Q: How can a small protein grip a site that combines an exposed strand edge, which needs hydrogen-bond partners, with greasy helix and loop surfaces, which need cover from water? The site belongs to a type II toxin-antitoxin system PemK/MazF family toxin from Belliella aquatica.

Target sequence: MGKKCEFKFKTVLVSFPFEDFKSHKVRPALCLTEPIGDHEHIVLAFISSKVPDFLDESDLLVDIDADLGETTGLIKNSVIRFHKIISIPKSLIKRQLGYIHGRNQNYIHEKKKKNCLAFSIYNALN

Starting minibinder: DFYLMIPLYGKKSPQAVADVYRKILRVLEAERKRDNSPEINAAIQYVRDHLQEALNGARPLSFELKLPAQN

The two are predicted to dock like this:
């Protein structure tokens, strides 16, 4: 179903305010859901350009020259960190960088399945 | 290991923070009935401790919780 995913599977820049609101730095993230609840929160997985020497089972490597990375708009090889996910209001999303093509979305689905309890908690909070 | 991060900076009072913890506990307690594990019990106790601190007036800016992996 390629219809009407306004946020899910998009790579975005997010302003994350837990750093005492003095930082104006933005961070790349992958949207894992459409807006949830009355406050329209979106569940995200953060993306890091600091690729570790070994990947955790919950990490997904994004090689910008490979098929998975082709559409993401990321400019450096990166990891999507599925072991640390967060829910934020959609208003903190500053712009879209790109997306994960449908042919690659199963990689995302497989990582999400290992953290189903977190998604249940986020649903209950919204 | 899986971690859940919940921003709390929008919660205006310790009572609003406590309400967040109560909602989390309901989900964790339901999961414990389905699949009782040392990890779920540790998560429940951790949230209960934080709930008690919120009832004592604590108002943290965020909450991070370690969760058992789902298979």
């Amino acid at each position: 179903m390629g219809k009407k995913c306004e946020f899910k599977f998009k790579t975005v820049l997010v302003s994350f305010p837990f750093e005492d609101f003095k930082s104006h730095k933005v961070r790349p993230a992958l949207c894992l859901t459409e807006p949830i609840g009355d406050h329209e929160h979106i569940v995200l997985a953060f993306i890091s350009s600091k690729v570790p020497d070994f990947l955790d089972e919950s990490d997904l490597l994004v090689d910008i020259d490979a098929d998975l990375g082709e559409t993401t708009g990321l400019i450096k090889n990166s990891v999507i960190r599925f072991h640390k996910i967060i829910s934020i209001p959609k208003s903190l999303i500053k712009r879209q960088l790109g997306y994960i093509h449908g042919r690659n979305q199963n990689y995302i689905h497989e990582k999400k399945k290992k953290n189903c309890l977190a998604f249940s908690i986020y649903n209950a909070l919204n | 290991d899986f971690y859940l991060m919940i921003p709390l900076y929008g919660k205006k009072s310790p009572q609003a923070v406590a309400d967040v913890y109560r909602k989390i506990l309901r989900v964790l307690e339901a999961e414990r009935k389905r699949d009782n594990s040392p990890e779920i019990n540790a998560a429940i106790q951790y949230v209960r401790d934080h709930l008690q601190e919120a009832l004592n007036g604590a108002r943290p800016l965020s909450f991070e919780l370690k969760l058992p992996a789902q298979n």

A: The starting binder pairs its first strand with the target's, backbone to backbone, at His83 and Ile85. Nonpolar side chains cover the target's helical Leu117, Ala118, Ile121, Tyr122 and Leu125. Every structure and outcome here is computed, and none is measured. Each trial is compared with the baseline, the best design so far. Edited residues are always the binder's, and the residues they touch are the target's.

Q: What happens with Ile6Val and Leu67Ser?

A: Ile6, in the first strand, rests on Leu125, while Leu67, in a loop, covers Leu117, Ala118 and Ile121. Predicted binding is weaker, with no reliable placement of the binder. Both edits remove nonpolar bulk, which probably leaves the target helix less well covered.

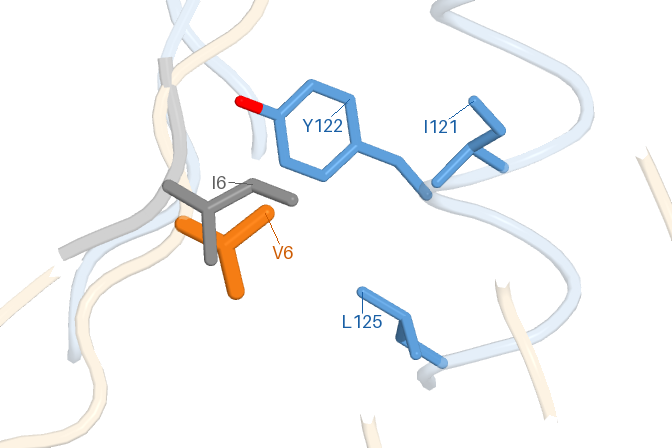
Ile6Val near the target's Ile121, Tyr122 and Leu125, with the old side chain gray, the new one orange and target residues blue. Throughout, dashed lines are the polar contacts of just the one model drawn; the text goes by what most predictions agree on, which may be fewer bonds.

Q: And Ala69Glu with Gln70Trp?

A: Both sit in the binder's tail. Ala69 grazes Lys114; Gln70 makes a backbone hydrogen bond with that lysine and lies against it, Cys116 and Leu117. The modelled interaction gets weaker and the binding arrangement becomes uncertain. A bulky tryptophan may unsettle the tail, though the glutamate could also be responsible.

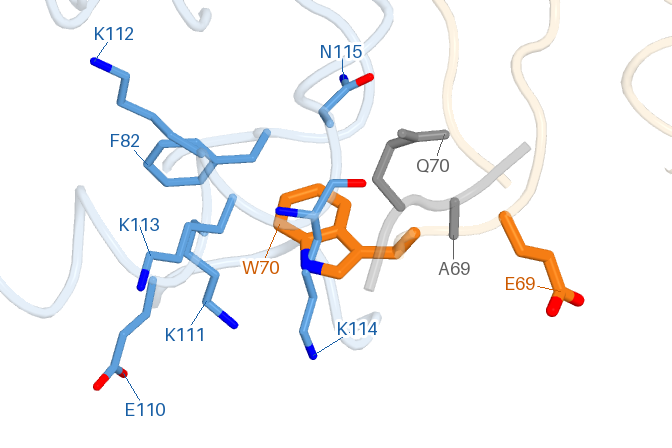
Gln70Trp and Ala69Glu, overlaid on the earlier pose, near the target's Phe82, Lys113, Lys114 and Asn115.

Q: What about Leu4Met and Met5Ile in the first strand?

A: Leu4 sits against Ala118, Ile121 and Tyr122. Met5 contacts Ile86, and its backbone hydrogen-bonds to Ile85 and Tyr122. The pair is a predicted gain and becomes the baseline. Met4 keeps the same partners, while Ile5 retains its predecessor's contacts and adds Lys84. Branched isoleucine favors strand geometry and flexible methionine may fit the helix better, but their contributions cannot be separated.

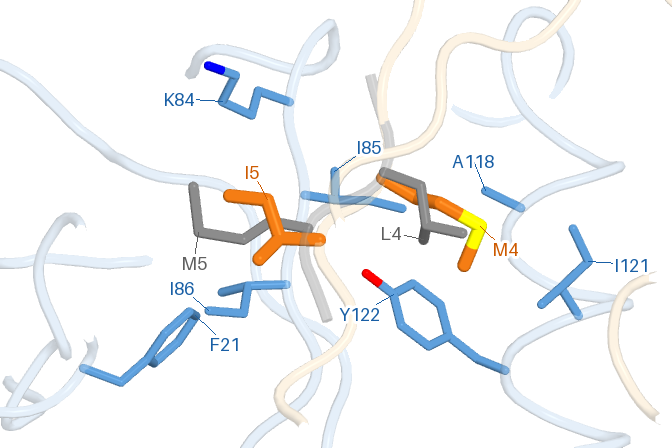
Met5Ile and Leu4Met among the target's Lys84, Ile85, Ile86, Ala118, Ile121 and Tyr122.

Q: How do Tyr9Phe, Ile24Leu and Leu61Met fare?

A: In this baseline, the loop residues Tyr9 and Leu61 only brush Pro89 and Phe21, respectively, and helical Ile24 meets Ile121 and Leu125. Predicted binding is stronger, so all three carry forward. Phe9 settles on Pro17 and Phe18, Leu24 keeps Ile121 but loses Leu125, and Met61 skims Phe18. The binder's Ser62 also reaches Phe18, while its Val27 and Leu28 lose contact with the target's Ser120 and Leu117. Dropping the tyrosine hydroxyl may suit this nonpolar loop, though that edit is not isolated.

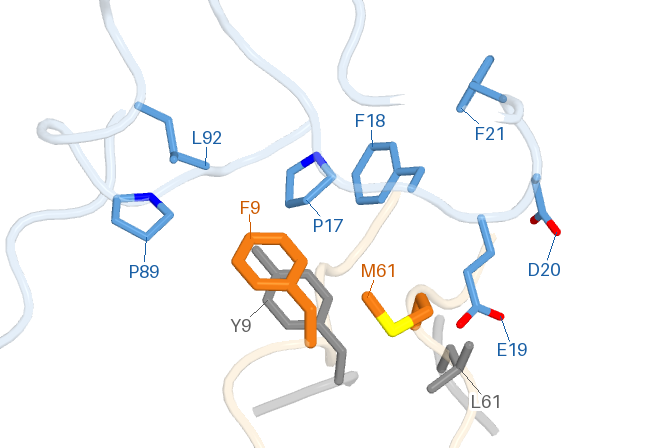
Tyr9Phe and Leu61Met beside the target's Pro17, Phe18, Phe21 and Pro89.

Q: What do Ile5Leu and Ile6Met do?

A: Ile5 lies on Lys84 and Ile86 within the strand pairing, and Ile6 touches Leu125. This is a large predicted loss, leaving no dependable pose. Both replacements remain greasy but lack isoleucine's branch next to the backbone, so shape and strand preference probably matter.

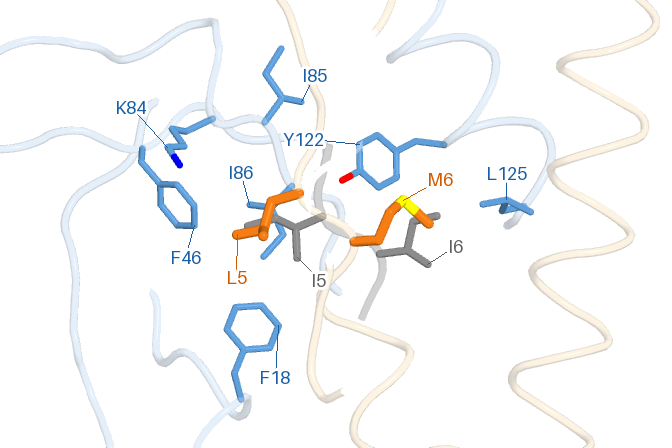
Ile5Leu and Ile6Met near the target's Lys84, Ile85, Ile86, Tyr122 and Leu125.

Q: Suppose the edits are Met4Leu, Phe9Tyr and Met61Lys?

A: Met4 contacts Ala118, Ile121 and Tyr122, Phe9 covers Pro17 and Phe18, and Met61 lightly meets Phe18. The modelled interaction gets much weaker. Leu4 keeps those partners and adds Ile85, Lys61 lies on Phe21, and the binder's Phe2 gains Phe82. Tyr9, however, leaves its loop partners and only grazes Pro89 and Leu92. That lost packing, or a charge beside an aromatic ring, may outweigh the added contacts.

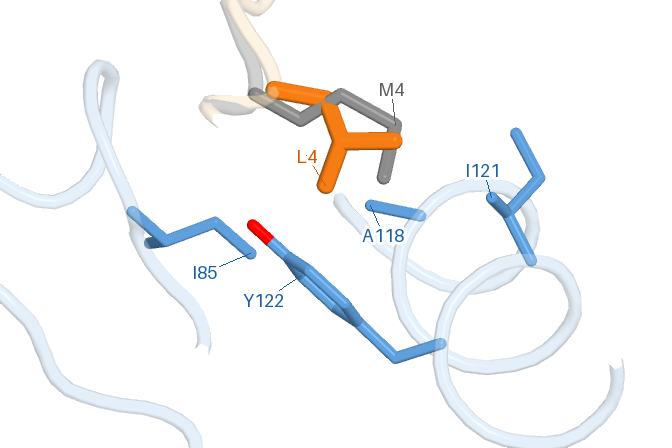
Met4Leu with the target's Ile85, Ala118, Ile121 and Tyr122.

Q: What comes of Val20Ala and Ala69Tyr?

A: Helical Val20 has marginal contact with Leu125, as Ala69 does with Lys114. The combination is predicted to be severely damaging, and no trustworthy complex emerges. Such light contacts do not explain it; the binder's own core may suffer, or its tail may be crowded.

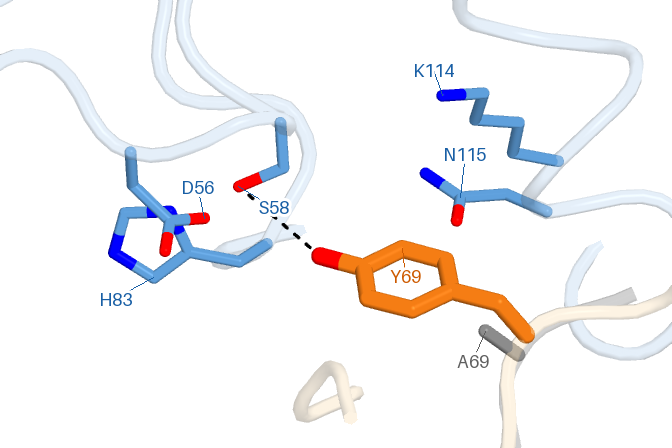
Ala69Tyr near the target's Ser58, His83, Lys114 and Asn115.

Q: How about Leu24Phe and Leu67Phe?

A: Both leucines press on Ile121, and Leu67 also covers Leu117 and Ala118. Predicted binding is far weaker, without a clear docking position. Two rigid rings converging on the same part of the helix may simply be too bulky.

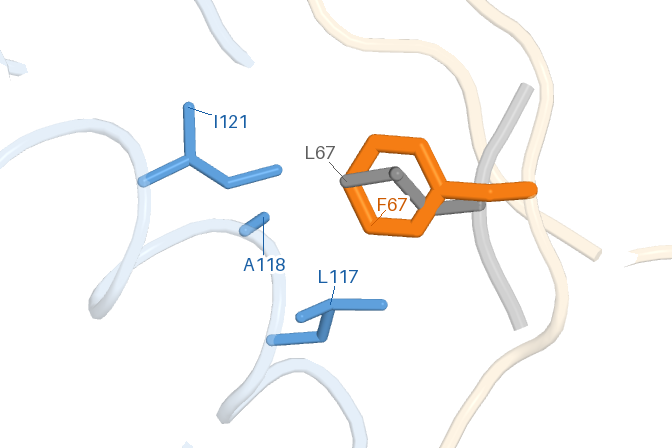
Leu67Phe beside the target's Leu117, Ala118 and Ile121.

Q: And Pro7Asn together with Gln70Ile?

A: Pro7, in the first strand, rests on Ser87, and Gln70 holds the tail against Lys114, Cys116 and Leu117. A large predicted loss follows, with the binder's position unresolved. Removing proline loosens the backbone, and branched isoleucine may fit the tail's site poorly; either could contribute.

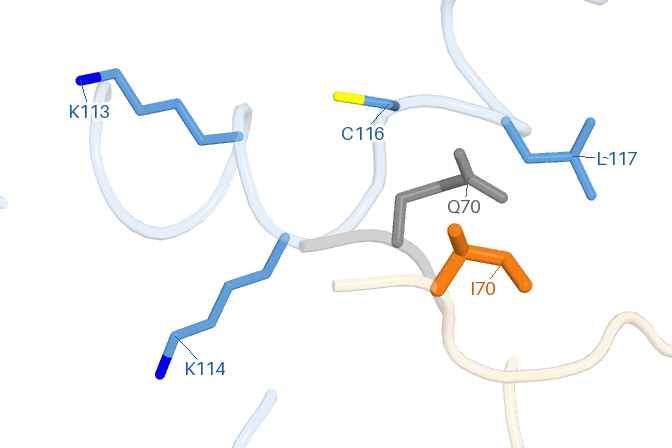
Gln70Ile near the target's Lys113, Lys114, Cys116 and Leu117.

Q: What is the effect of Phe9Tyr, Leu24Asp and Gln70Met?

A: Phe9 lies on Pro17 and Phe18, Leu24 on Ile121, and Gln70 on Lys114, Cys116 and Leu117. The modelled interaction gets far weaker, and no pose is convincing. Aspartate is a plausible cause, since it favors helices poorly and brings charge to a greasy contact, but the other edits cannot be cleared.

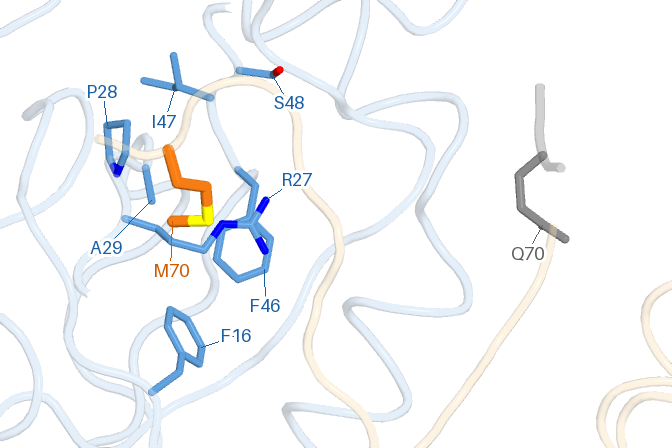
Gln70Met, overlaid on the earlier pose, with the target's Phe16, Arg27, Pro28 and Phe46.

Q: What about Asp1Leu, Met4Arg and Glu64Arg?

A: Asp1, at the chain's start, brushes His83. Met4 sits on Ala118, Ile121 and Tyr122, and Glu64, in the second strand, forms a salt bridge with Lys84. These edits are predicted to be highly damaging, with no credible placement. Arg4 would probably bury a charge, and Arg64 would turn attraction to the lysine into repulsion.

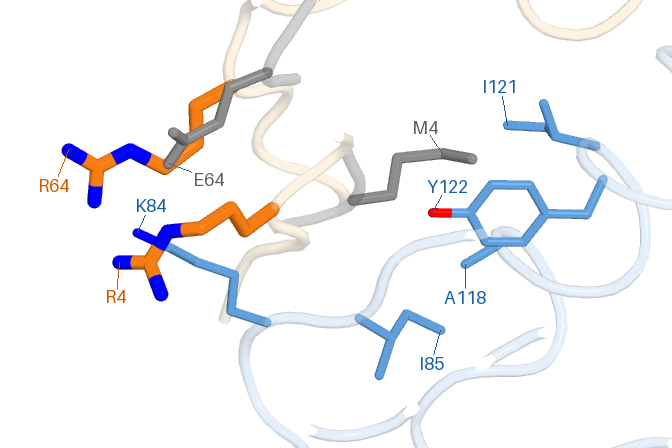
Met4Arg and Glu64Arg, overlaid on the earlier pose, near the target's Lys84, Ala118, Ile121 and Tyr122.

Q: Where do Phe9Tyr and Leu67Glu lead?

A: Phe9 covers Pro17 and Phe18, and Leu67 covers Leu117, Ala118 and Ile121. Predicted binding is much weaker, and the complex is poorly defined. Like serine earlier, glutamate probably makes a poor cover for the helix. The added hydroxyl at position 9 may also cost something.

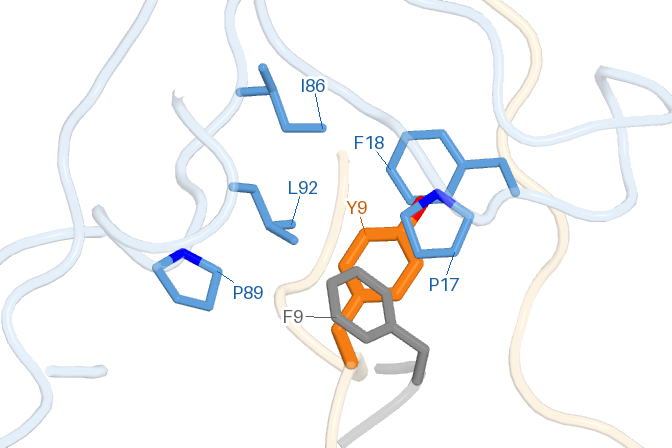
Phe9Tyr, overlaid on the earlier pose, near the target's Pro17, Phe18, Pro89 and Leu92.

Q: How do Met4Glu, Leu28Ile and Asn71Trp turn out?

A: Met4 nestles against Ala118, Ile121 and Tyr122, whereas helical Leu28 only skims Ile121 and terminal Asn71 skims Lys113. The result is a large predicted loss with no settled pose. Together with the arginine variant, it suggests that position 4 dislikes either charge, although neither is tested alone.

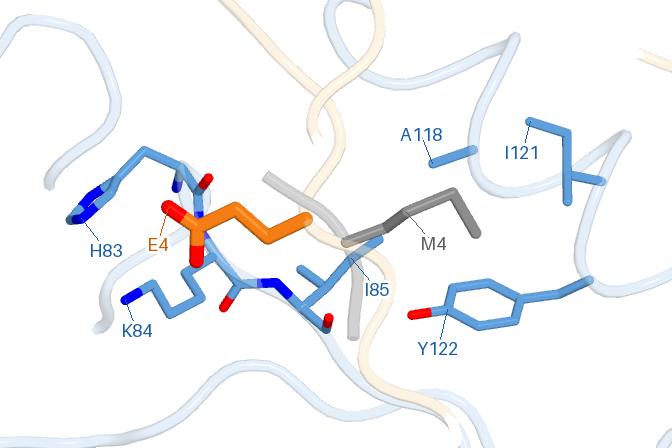
Met4Glu, overlaid on the earlier pose, near the target's Ile85, Ala118, Ile121 and Tyr122.

Q: What happens with Gly10Glu and Ser62Tyr?

A: Gly10, in a loop, has no consistent partner, and Ser62, in the second strand, touches Phe18. The pair is predicted to be advantageous and becomes the baseline. Glu10 hydrogen-bonds to His41, while Tyr62 lies on Ile86 and hydrogen-bonds to the backbone of Pro17. The binder's Tyr3 and Ile5 gain backbone hydrogen bonds to the target's Asn115 and Ser87. Its Met61 reaches Pro17, though its Phe9 lets go of Phe18. The longer side chains seem to bridge gaps, each finding a polar partner.

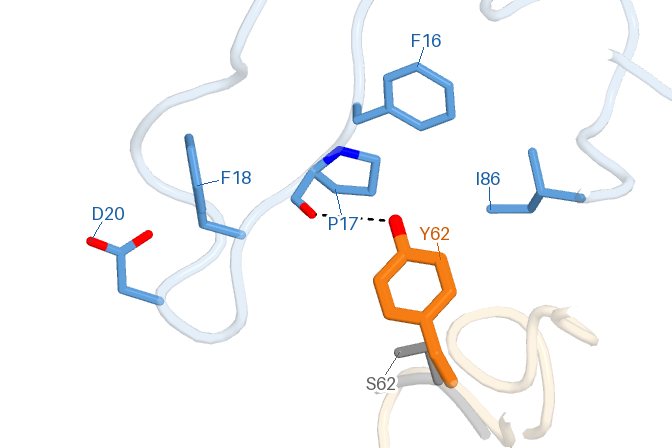
Ser62Tyr with the target's Phe16, Pro17, Phe18 and Ile86.

Q: And Asp1Gln, Gln15Glu and Asp35Asn?

A: Asp1 grazes His83, while helical Gln15 and the loop residue Asp35 have no regular partners. The modelled interaction gets weaker. The new residues are just as peripheral, yet the binder's Tyr3 loses its bond to Asn115, and its Met61 leaves Phe18 and Glu19. Contacts at the edited positions do not explain this.

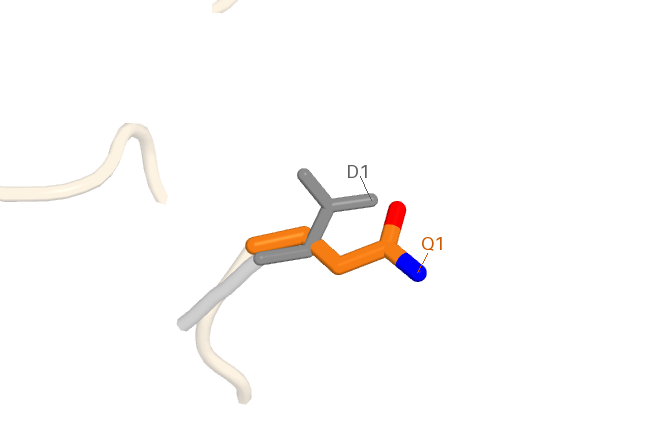
Asp1Gln, with no target residue close enough to be drawn.

Q: What about Asp1Gln with Asp19Glu?

A: Asp1 lightly touches His83, and Asp19, in the binder's helix, has no lasting contact. This is a predicted loss. Neither replacement finds a new partner. The binder's Phe2 gains Phe82, but its Tyr3 again loses the Asn115 bond and its Met61 loses Phe18. The shared Asp1Gln may be responsible, perhaps by removing a negative charge near the target's lysines.

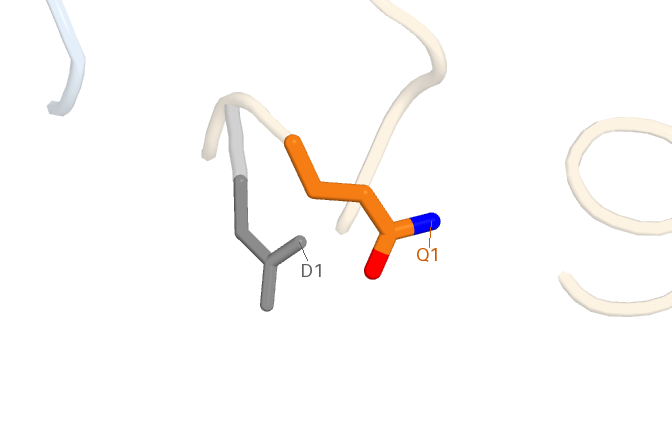
Asp1Gln in this variant, with no target residue near enough to show.

Q: Which design is best overall?

A: It carries Leu4Met, Met5Ile, Tyr9Phe, Gly10Glu, Ile24Leu, Leu61Met and Ser62Tyr. Its predicted binding is far stronger than the starting design's, and its interface is modelled with confidence.

Final sequence: DFYMIIPLFEKKSPQAVADVYRKLLRVLEAERKRDNSPEINAAIQYVRDHLQEALNGARPMYFELKLPAQN

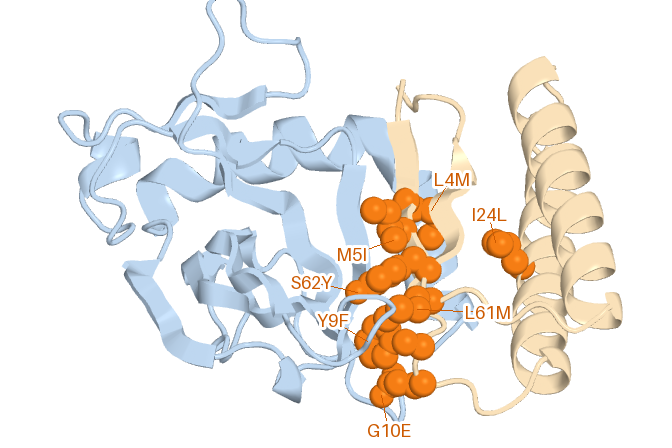
The final complex, with the target pale blue, the binder pale orange and side chains that differ from the start as orange spheres.

Q: What does this target want from a binder?

A: The predictions favor a strand pairing with the target's His83, Ile85 and Ser87, with branched isoleucines at binder positions 5 and 6 and proline at 7. The binder's Phe2 sits against the target's Ser58, His83, Lys114 and Asn115. The target helix around Ile121 suits nonpolar, nonaromatic side chains: the binder's Met4, Leu24 and Leu67. The target's Pro17 and Phe21 suit hydrophobic cover from Phe9 and Met61.

The favored polar links join the binder's Glu10 to the target's His41, Tyr62 to the Pro17 backbone, Glu64 to Lys84, and the Gln70 backbone to Lys114.

Because edits come in groups, single-position lessons remain inferences. Still, the predictions argue against charge at binder positions 4, 24 and 67, paired aromatic rings at 24 and 67, a hydroxyl at 9, a positive charge at 64, and replacing Asp1 or Gln70.